# A minibinder against a Weissella soli acetyltransferase

The target was an acetyltransferase of the GNAT family from Weissella soli, or possibly one domain of it. The binding site spanned a helix, several strands and the loops around them.

Target sequence: MELRSWQPANETIFIQLLSEESINTALQVTGNLHTLFTHYLATPSVAIRVDNTIVGGIFLDEDIDSQRLETTHVISYFLHPDWRHQGIMTVALLALLQTYHQTTITAEVDGNNAASIALLKRLAFTEVTQFTNIFGQTIRLFTKEIV

Starting design, a helical minibinder of 92 residues: GPTEEEKRRQRKGAAEWLARPVLKAMKVHKEPREKERAAVKALLESAGNAELFDQLSKRYIEIYRRNKGDMTKEALDEFLAELFRRYREAKG

Predicted structure:
Amino acid sequence: MELRSWQPANETIFIQLLSEESINTALQVTGNLHTLFTHYLATPSVAIRVDNTIVGGIFLDEDIDSQRLETTHVISYFLHPDWRHQGIMTVALLALLQTYHQTTITAEVDGNNAASIALLKRLAFTEVTQFTNIFGQTIRLFTKEIV
Amino acid sequence: GPTEEEKRRQRKGAAEWLARPVLKAMKVHKEPREKERAAVKALLESAGNAELFDQLSKRYIEIYRRNKGDMTKEALDEFLAELFRRYREAKG
């Protein structure tokens, strides 16, 4: 398993993955997928590669609170259904998080996604709140302070 | 039933949640950073006013669903115009 920066040549597989219903719904994909790909090409977001196949990704977005002294990031992550529940995302997130220091990482998870909640807890994320979003979904919000 | 404090905490979370996809759409469509800050500020402050936040939430859902989840530049502009208009009205 390897983490690779998204490359222009990866657009077809990016679109295929984000068009998959479970991924599209989980990430609440908005906008044109080509435009979204172009956006993430300019970020430190990564593709997850297993045996030369891109099977998922980790997106990094800027946090909404720009008033703090320290940089904060919001992560979202996904795997193709056939690759889930094999520990791949645990290893991928550990590898990515090792590249950060002096920051806070935020993750928002559907309250019904027990696997993702368990993963964040294993990675020492702390739940800071939960709420119902505007669509009526229960969201659990986790953060991790990285020294 | 939930207390008024609990309701405010719920709205704060929901407002923060909504601000993330709005900010992402603004970045995707390359909006100026000053406008990004103004939109996020307006959304976060709207949590303090239950009627205002309810109106903004319903409007976002309407635009989102009408566009089948595609927050195009035009859809985003429609929401931002509503956001800033209602925010200014609420401040007097």

Nothing was measured in the lab, so every structure and outcome here is a computed prediction. Each step applied one or more mutations to the parent, the best binder design up to that point, and was judged against it.

## 1. L18M/L23F/R33I/L44F

In the parent, L18 lay against target I134, L23 and L44 both met target I64, and R33 formed a salt bridge with target E62. Replacing all four was expected to hurt badly, and the parent was kept.

The variant could not be placed on the target with confidence. Two phenylalanines may have crowded target I64, and isoleucine could not pair with an acid, but the effects could not be separated.

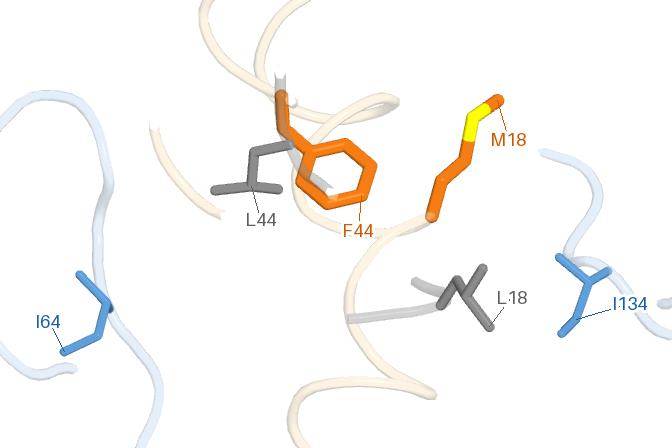
L18M and L44F with target I64 and I134, showing old side chains in gray, new ones in orange and target residues in blue. Dashes in these pictures mark polar contacts in a single prediction; the discussion ignores those that don't recur across predictions.

## 2. Q10N/L23K/D70N/M71I

Binder Q10 rested on target F131 and hydrogen-bonded to the backbone of target T132. L23 touched target I64, while the binder's loop residues D70 and M71 met target G31 and T30, respectively. This set was expected to hurt and was dropped.

N10 kept the glutamine's contacts, K23 paired with target D63, N70 met target N32, and I71 made no lasting contact. Binder K24 gained target H39 and binder Y64 gained target T30, but the binder's E16, A19 and R20 all left target I64. The new salt bridge may have been a poor trade for burying that isoleucine.

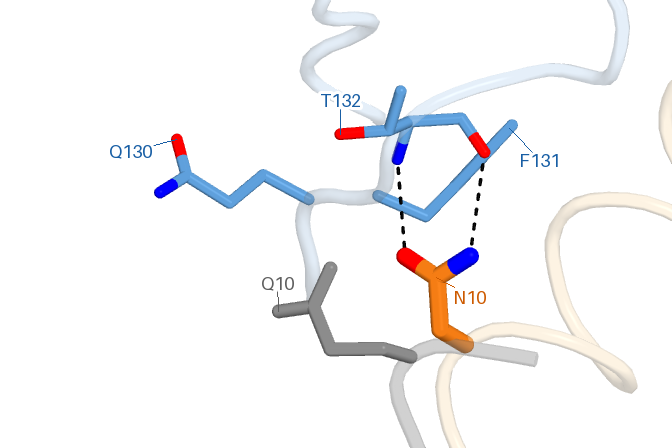
Q10N beside target Q130, F131 and T132.

## 3. L18W/A19Y/K24Y/G69Y

L18 touched target I134, A19 touched target I64, K24 hydrogen-bonded to target Y40, and G69 grazed the target loop from V29 to G31. The four aromatic replacements were expected to hurt severely, so the parent stood.

No reliable binding arrangement emerged. The added bulk may have held the surfaces apart, though no single ring could be blamed.

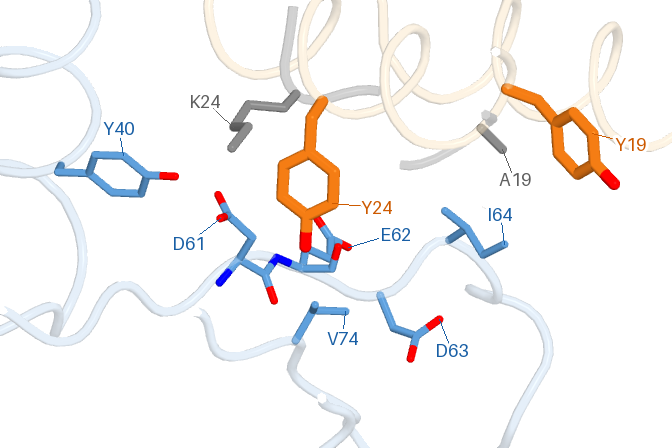
K24Y and A19Y overlaid on the parent's pose, with target Y40, D61, E62, D63, I64 and V74.

## 4. F53L

F53, in the binder's third helix, was one of several side chains around target I134. Although leucine is also hydrophobic, the swap was expected to hurt greatly and was not kept.

The model no longer settled on a trustworthy complex. The broad ring probably completed the pocket for target I134, or braced the helices forming it, in a way the smaller leucine could not.

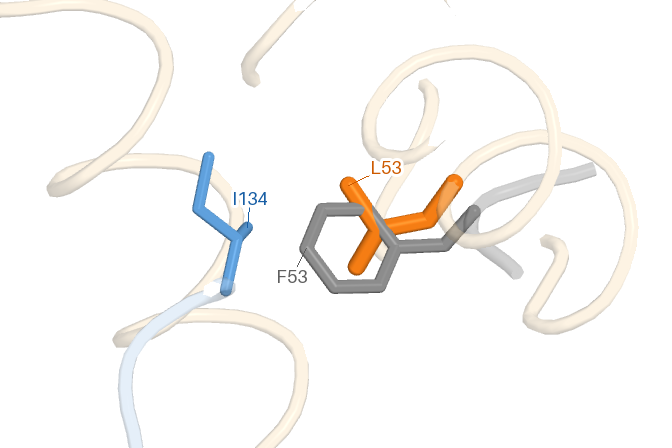
F53L next to target I134.

## 5. A14F/K24R/R33Y/V40M

Binder A14 only brushed the target stretch from F131 to I134. K24 bonded to target Y40, R33 paired with target E62, and V40 touched target I64. Together, the mutations were expected to hurt a great deal, and none was retained.

F14 pressed against target F131, N133 and I134, R24 lay on target L36 and H39, and M40 stayed on target I64. Y33 had no stable partner. Binder W17 gained a hydrogen bond to target Q28 but lost target I139, and binder Q10 lost both its contacts. The new ring may have pushed its neighbors out of place, and the missing salt bridge may have added to the cost.

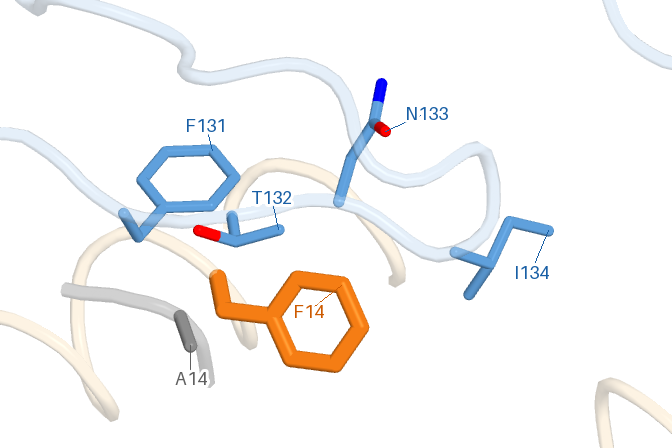
A14F with target F131, T132, N133 and I134.

## 6. L18Q/R20G/L23F/L44Q

Binder R20 formed salt bridges with target D63 and E108 and lay against target I64 and V74. L18 covered target I134, and L23 and L44 flanked target I64. The combination was expected to hurt heavily, leaving the parent in place.

There was no dependable complex to inspect. Glycine removed a side chain that bridged two acids, and the glutamines put polar groups at hydrophobic contacts. Either could plausibly account for the result.

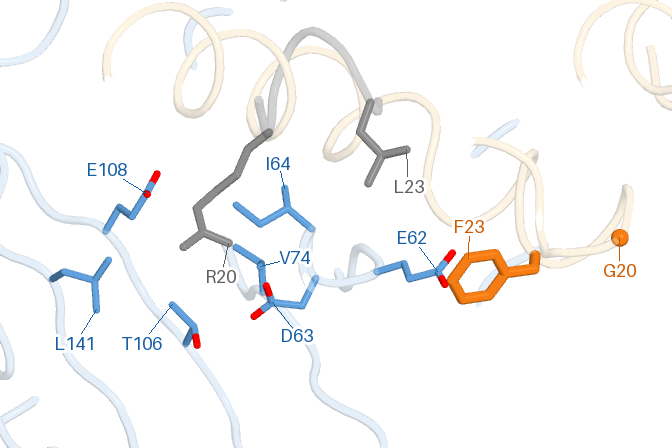
R20G and L23F overlaid on the parent's pose, with target E62, D63, I64, V74, T106, E108 and L141.

## 7. A19P

A19 sat in the binder's first helix, against target I64. Proline there was expected to hurt sharply and was discarded.

The binder's position became uncertain. Proline cannot donate a backbone hydrogen bond, so it probably distorted the helix between W17 and R20, two of the binder's most connected residues.

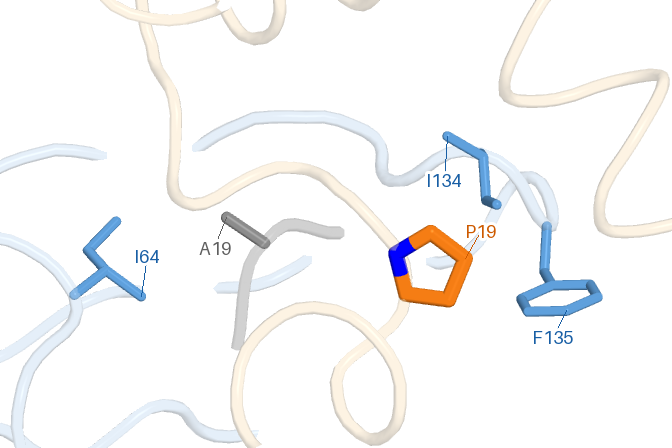
A19P overlaid on the parent's pose, with target I64, I134 and F135.

## 8. A14D

This step changed only A14, the binder's small side chain skimming target F131 to I134. Aspartate was expected to hurt badly, and the alanine stayed.

No convincing pose was found. Read alongside the phenylalanine in step 5, this suggested a tight spot with little room for a larger group, where a charge would also be costly to bury.

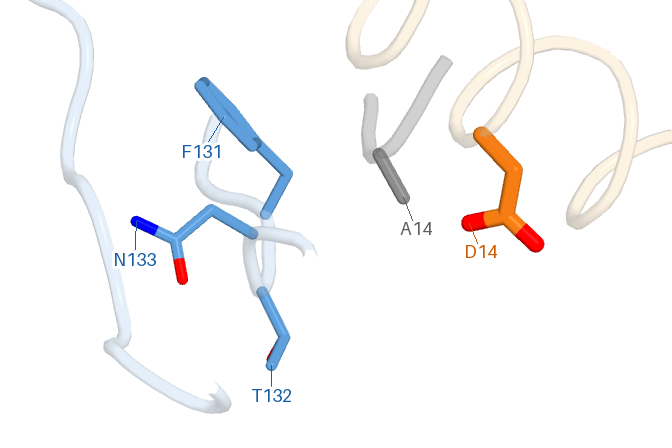
A14D facing target F131, T132 and N133.

## 9. Q10L/G13D/A19T/Y64W

Q10 held target F131 and the T132 backbone, and G13 barely reached target F131. A19 met target I64, and binder Y64 lay on target F135. These mutations were expected to hurt severely, so the parent was unchanged.

The complex was too uncertain to read. Leucine could not make the side-chain hydrogen bond at position 10, and aspartate put a charge near the ring of target F131, but neither was tested alone.

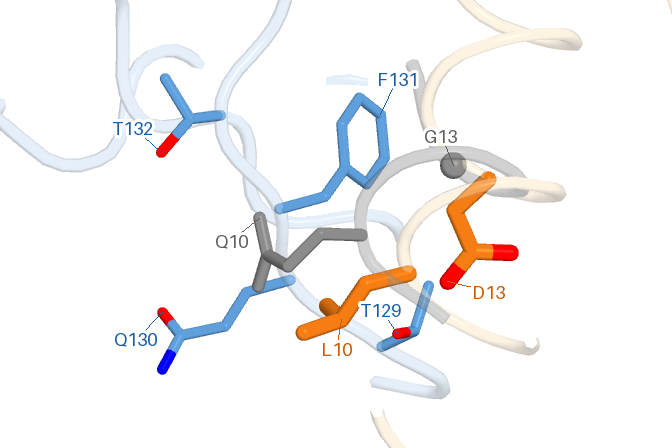
Q10L and G13D overlaid on the parent's pose, with target T129, Q130, F131 and T132.

## 10. A14K/L18S/A19S/K27R

A14 skimmed target F131 to I134, L18 touched target I134, A19 touched target I64, and K27 made a salt bridge with target E62. The set was expected to hurt greatly and was abandoned.

Again the binder had no well-defined placement. Arginine preserved the charge at position 27, so the likelier causes were a long, charged lysine at position 14 and the serines at hydrophobic contacts.

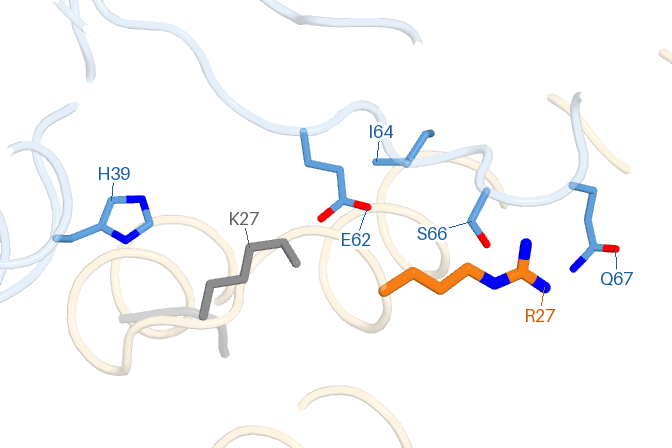
K27R overlaid on the parent's pose, with target H39, E62, I64, S66 and Q67.

## 11. L18Q

Here L18, the binder's leucine against target I134, was mutated by itself. Glutamine was expected to hurt heavily, and the parent remained.

This one change was enough to lose a credible pose, suggesting that target I134 needed a nonpolar neighbor here. Methionine and tryptophan had also appeared in very poor variants, so leucine's shape may have mattered too, although those came with other mutations.

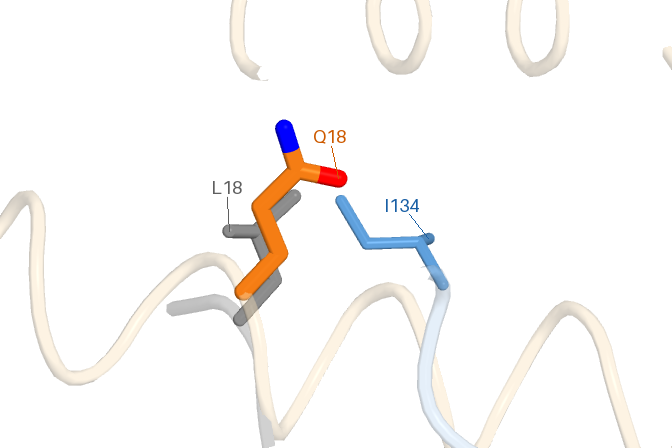
L18Q beside target I134.

## 12. Q10N

Binder Q10, which lay on target F131 and bonded to the target T132 backbone, was shortened by one methylene group. On its own, this was expected to help, and the variant became the parent.

N10 preserved both interactions. Binder G69 gained a backbone hydrogen bond to target T30, while binder W17 lost target Q28. The shorter amide may have let the binder seat a little differently, though the contacts did not clearly explain the gain. The setback in step 2 therefore probably came from the other mutations in that set.

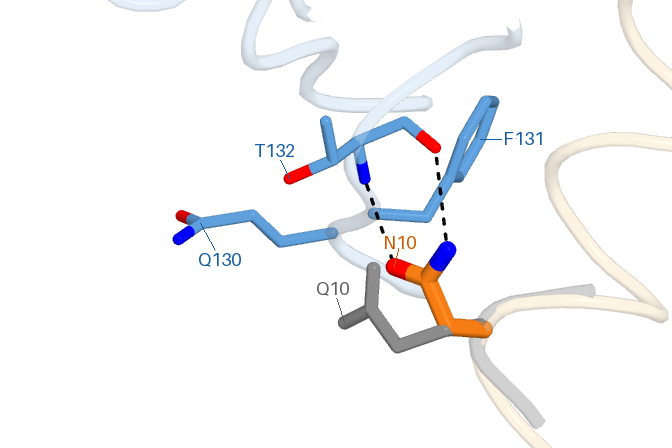
Q10N with target Q130, F131 and T132.

## 13. E16N/K24I/Y60W/R65Q

E16 lay against target I64, K24 had been bonded to target Y40, Y60 touched target I134 and F135, and R65 grazed target F135. Changing all four was expected to hurt, so the Q10N parent was kept.

N16 hardly reached target I64, I24 rested on target H39, W60 retained only target I134, and Q65 had no steady partner. Binder W17 lost target I139. Binder R20 met target D61 but gave up target I64 and its salt bridge to target D63. Thinner cover over target I64 and F135 was a plausible cause.

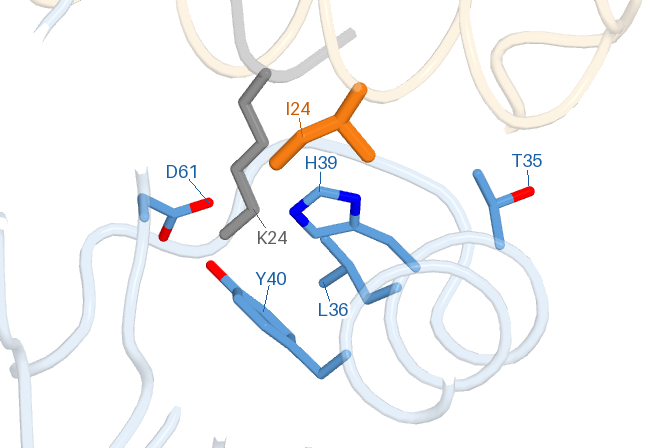
K24I among target T35, L36, H39, Y40 and D61.

## 14. P21T/K27A/E36R/G48A

Binder K27 paired with target E62, while binder E36 placed a like charge close to that same acid. P21 and G48 had no consistent contact with the target. This combination was expected to help, and all four mutations passed into the new parent.

R36 formed a salt bridge with target E62, taking over from binder K27 and R33, and A27 only grazed target H39. Binder L44 gained contact with target I64 relative to the parent, while binder A19 lost it and binder R20 lost target V74. T21 and A48 stayed off the interface.

Turning repulsion into attraction was an appealing explanation, but replacing a proline and a glycine may also have steadied the helices. No mutation was tested separately, so the credit belonged to the group.

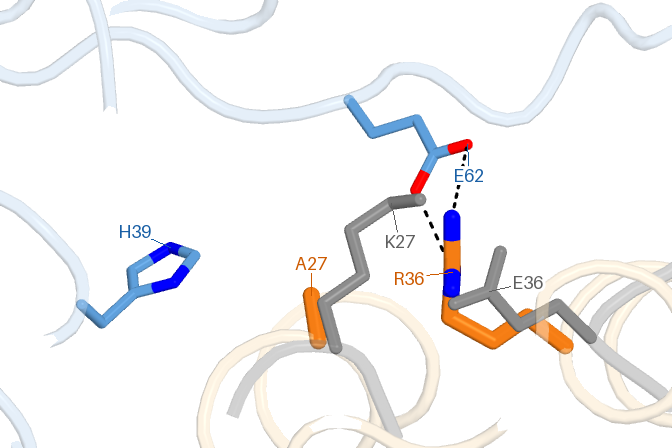
K27A and E36R with target H39 and E62.

## 15. K24R

In the current parent, binder K24 lay against target D61. Arginine was expected to make essentially no difference, and the lysine was retained.

R24 kept the contact and added a salt bridge to target D61. Such a pair may gain little when water competes for both charges.

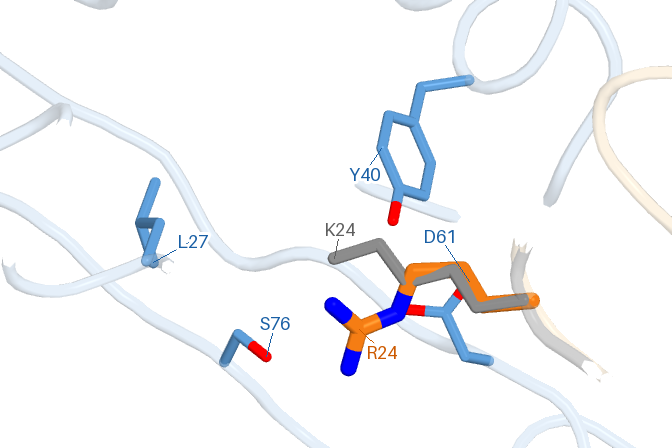
K24R with target L27, Y40, D61 and S76.

## 16. Y64F

Binder Y64 rested on target F135, and this mutation removed only its hydroxyl. The expected effect was neutral, so the parent stood.

F64 stayed on target F135 and also touched target T30. The six-membered ring, rather than the hydroxyl, appeared to supply the useful contact.

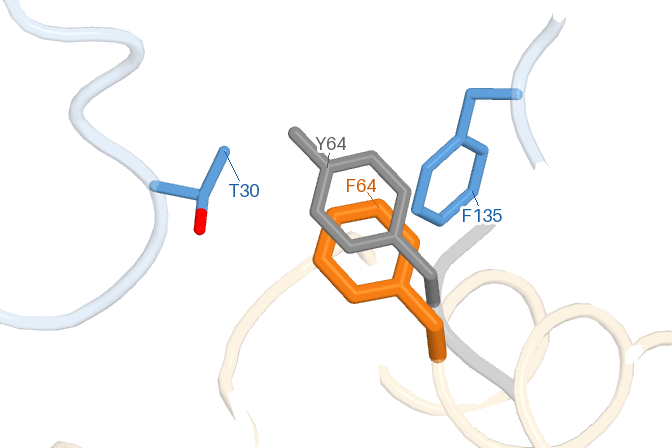
Y64F with target T30 and F135.

## The final design

The best design was the parent from step 14, carrying Q10N/P21T/K27A/E36R/G48A. Its predicted interface was confident, and it was ranked far above the start.

Final sequence: GPTEEEKRRNRKGAAEWLARTVLKAMAVHKEPREKRRAAVKALLESAANAELFDQLSKRYIEIYRRNKGDMTKEALDEFLAELFRRYREAKG

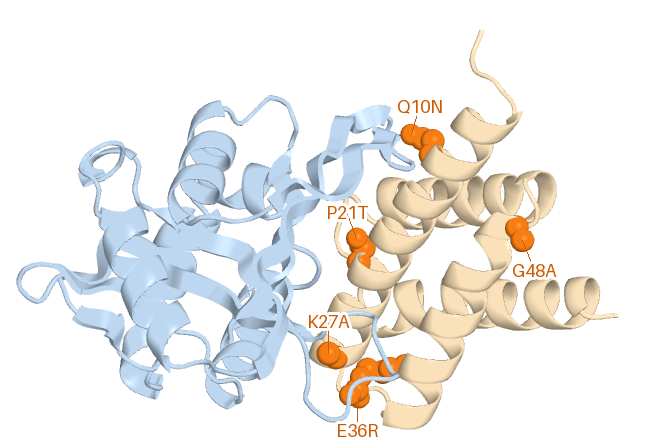
The final complex, with the target in pale blue, the binder in pale orange and the side chains that differ from the start as orange spheres.

## What this target wants

The predictions favored hydrophobic enclosure of two target features. The I134–F135 loop was surrounded by binder W17, L18, F53, S57, Y60, I61 and Y64. Single mutations supported leucine at 18 and phenylalanine at 53, while position 64 accepted tyrosine or phenylalanine. W17 had the widest reach but was never varied. The second feature, target I64, was covered by binder E16, R20, L23, V40 and L44, whose individual roles were not isolated.

Around these patches, the preferred design had a short amide at binder position 10, bonded to the target T132 backbone. It also met the target's acids with arginines: R20 for D63 and E108, and R36 for E62. Lysine and arginine served about equally at binder position 24.

The predictions argued against a charge, and probably bulk, at binder position 14, a polar residue at 18, proline at 19 and a smaller aliphatic side chain at 53. Extra contacts offered no assured gain, especially when the packing around target I64 or the hold on target F131 and T132 was lost along the way.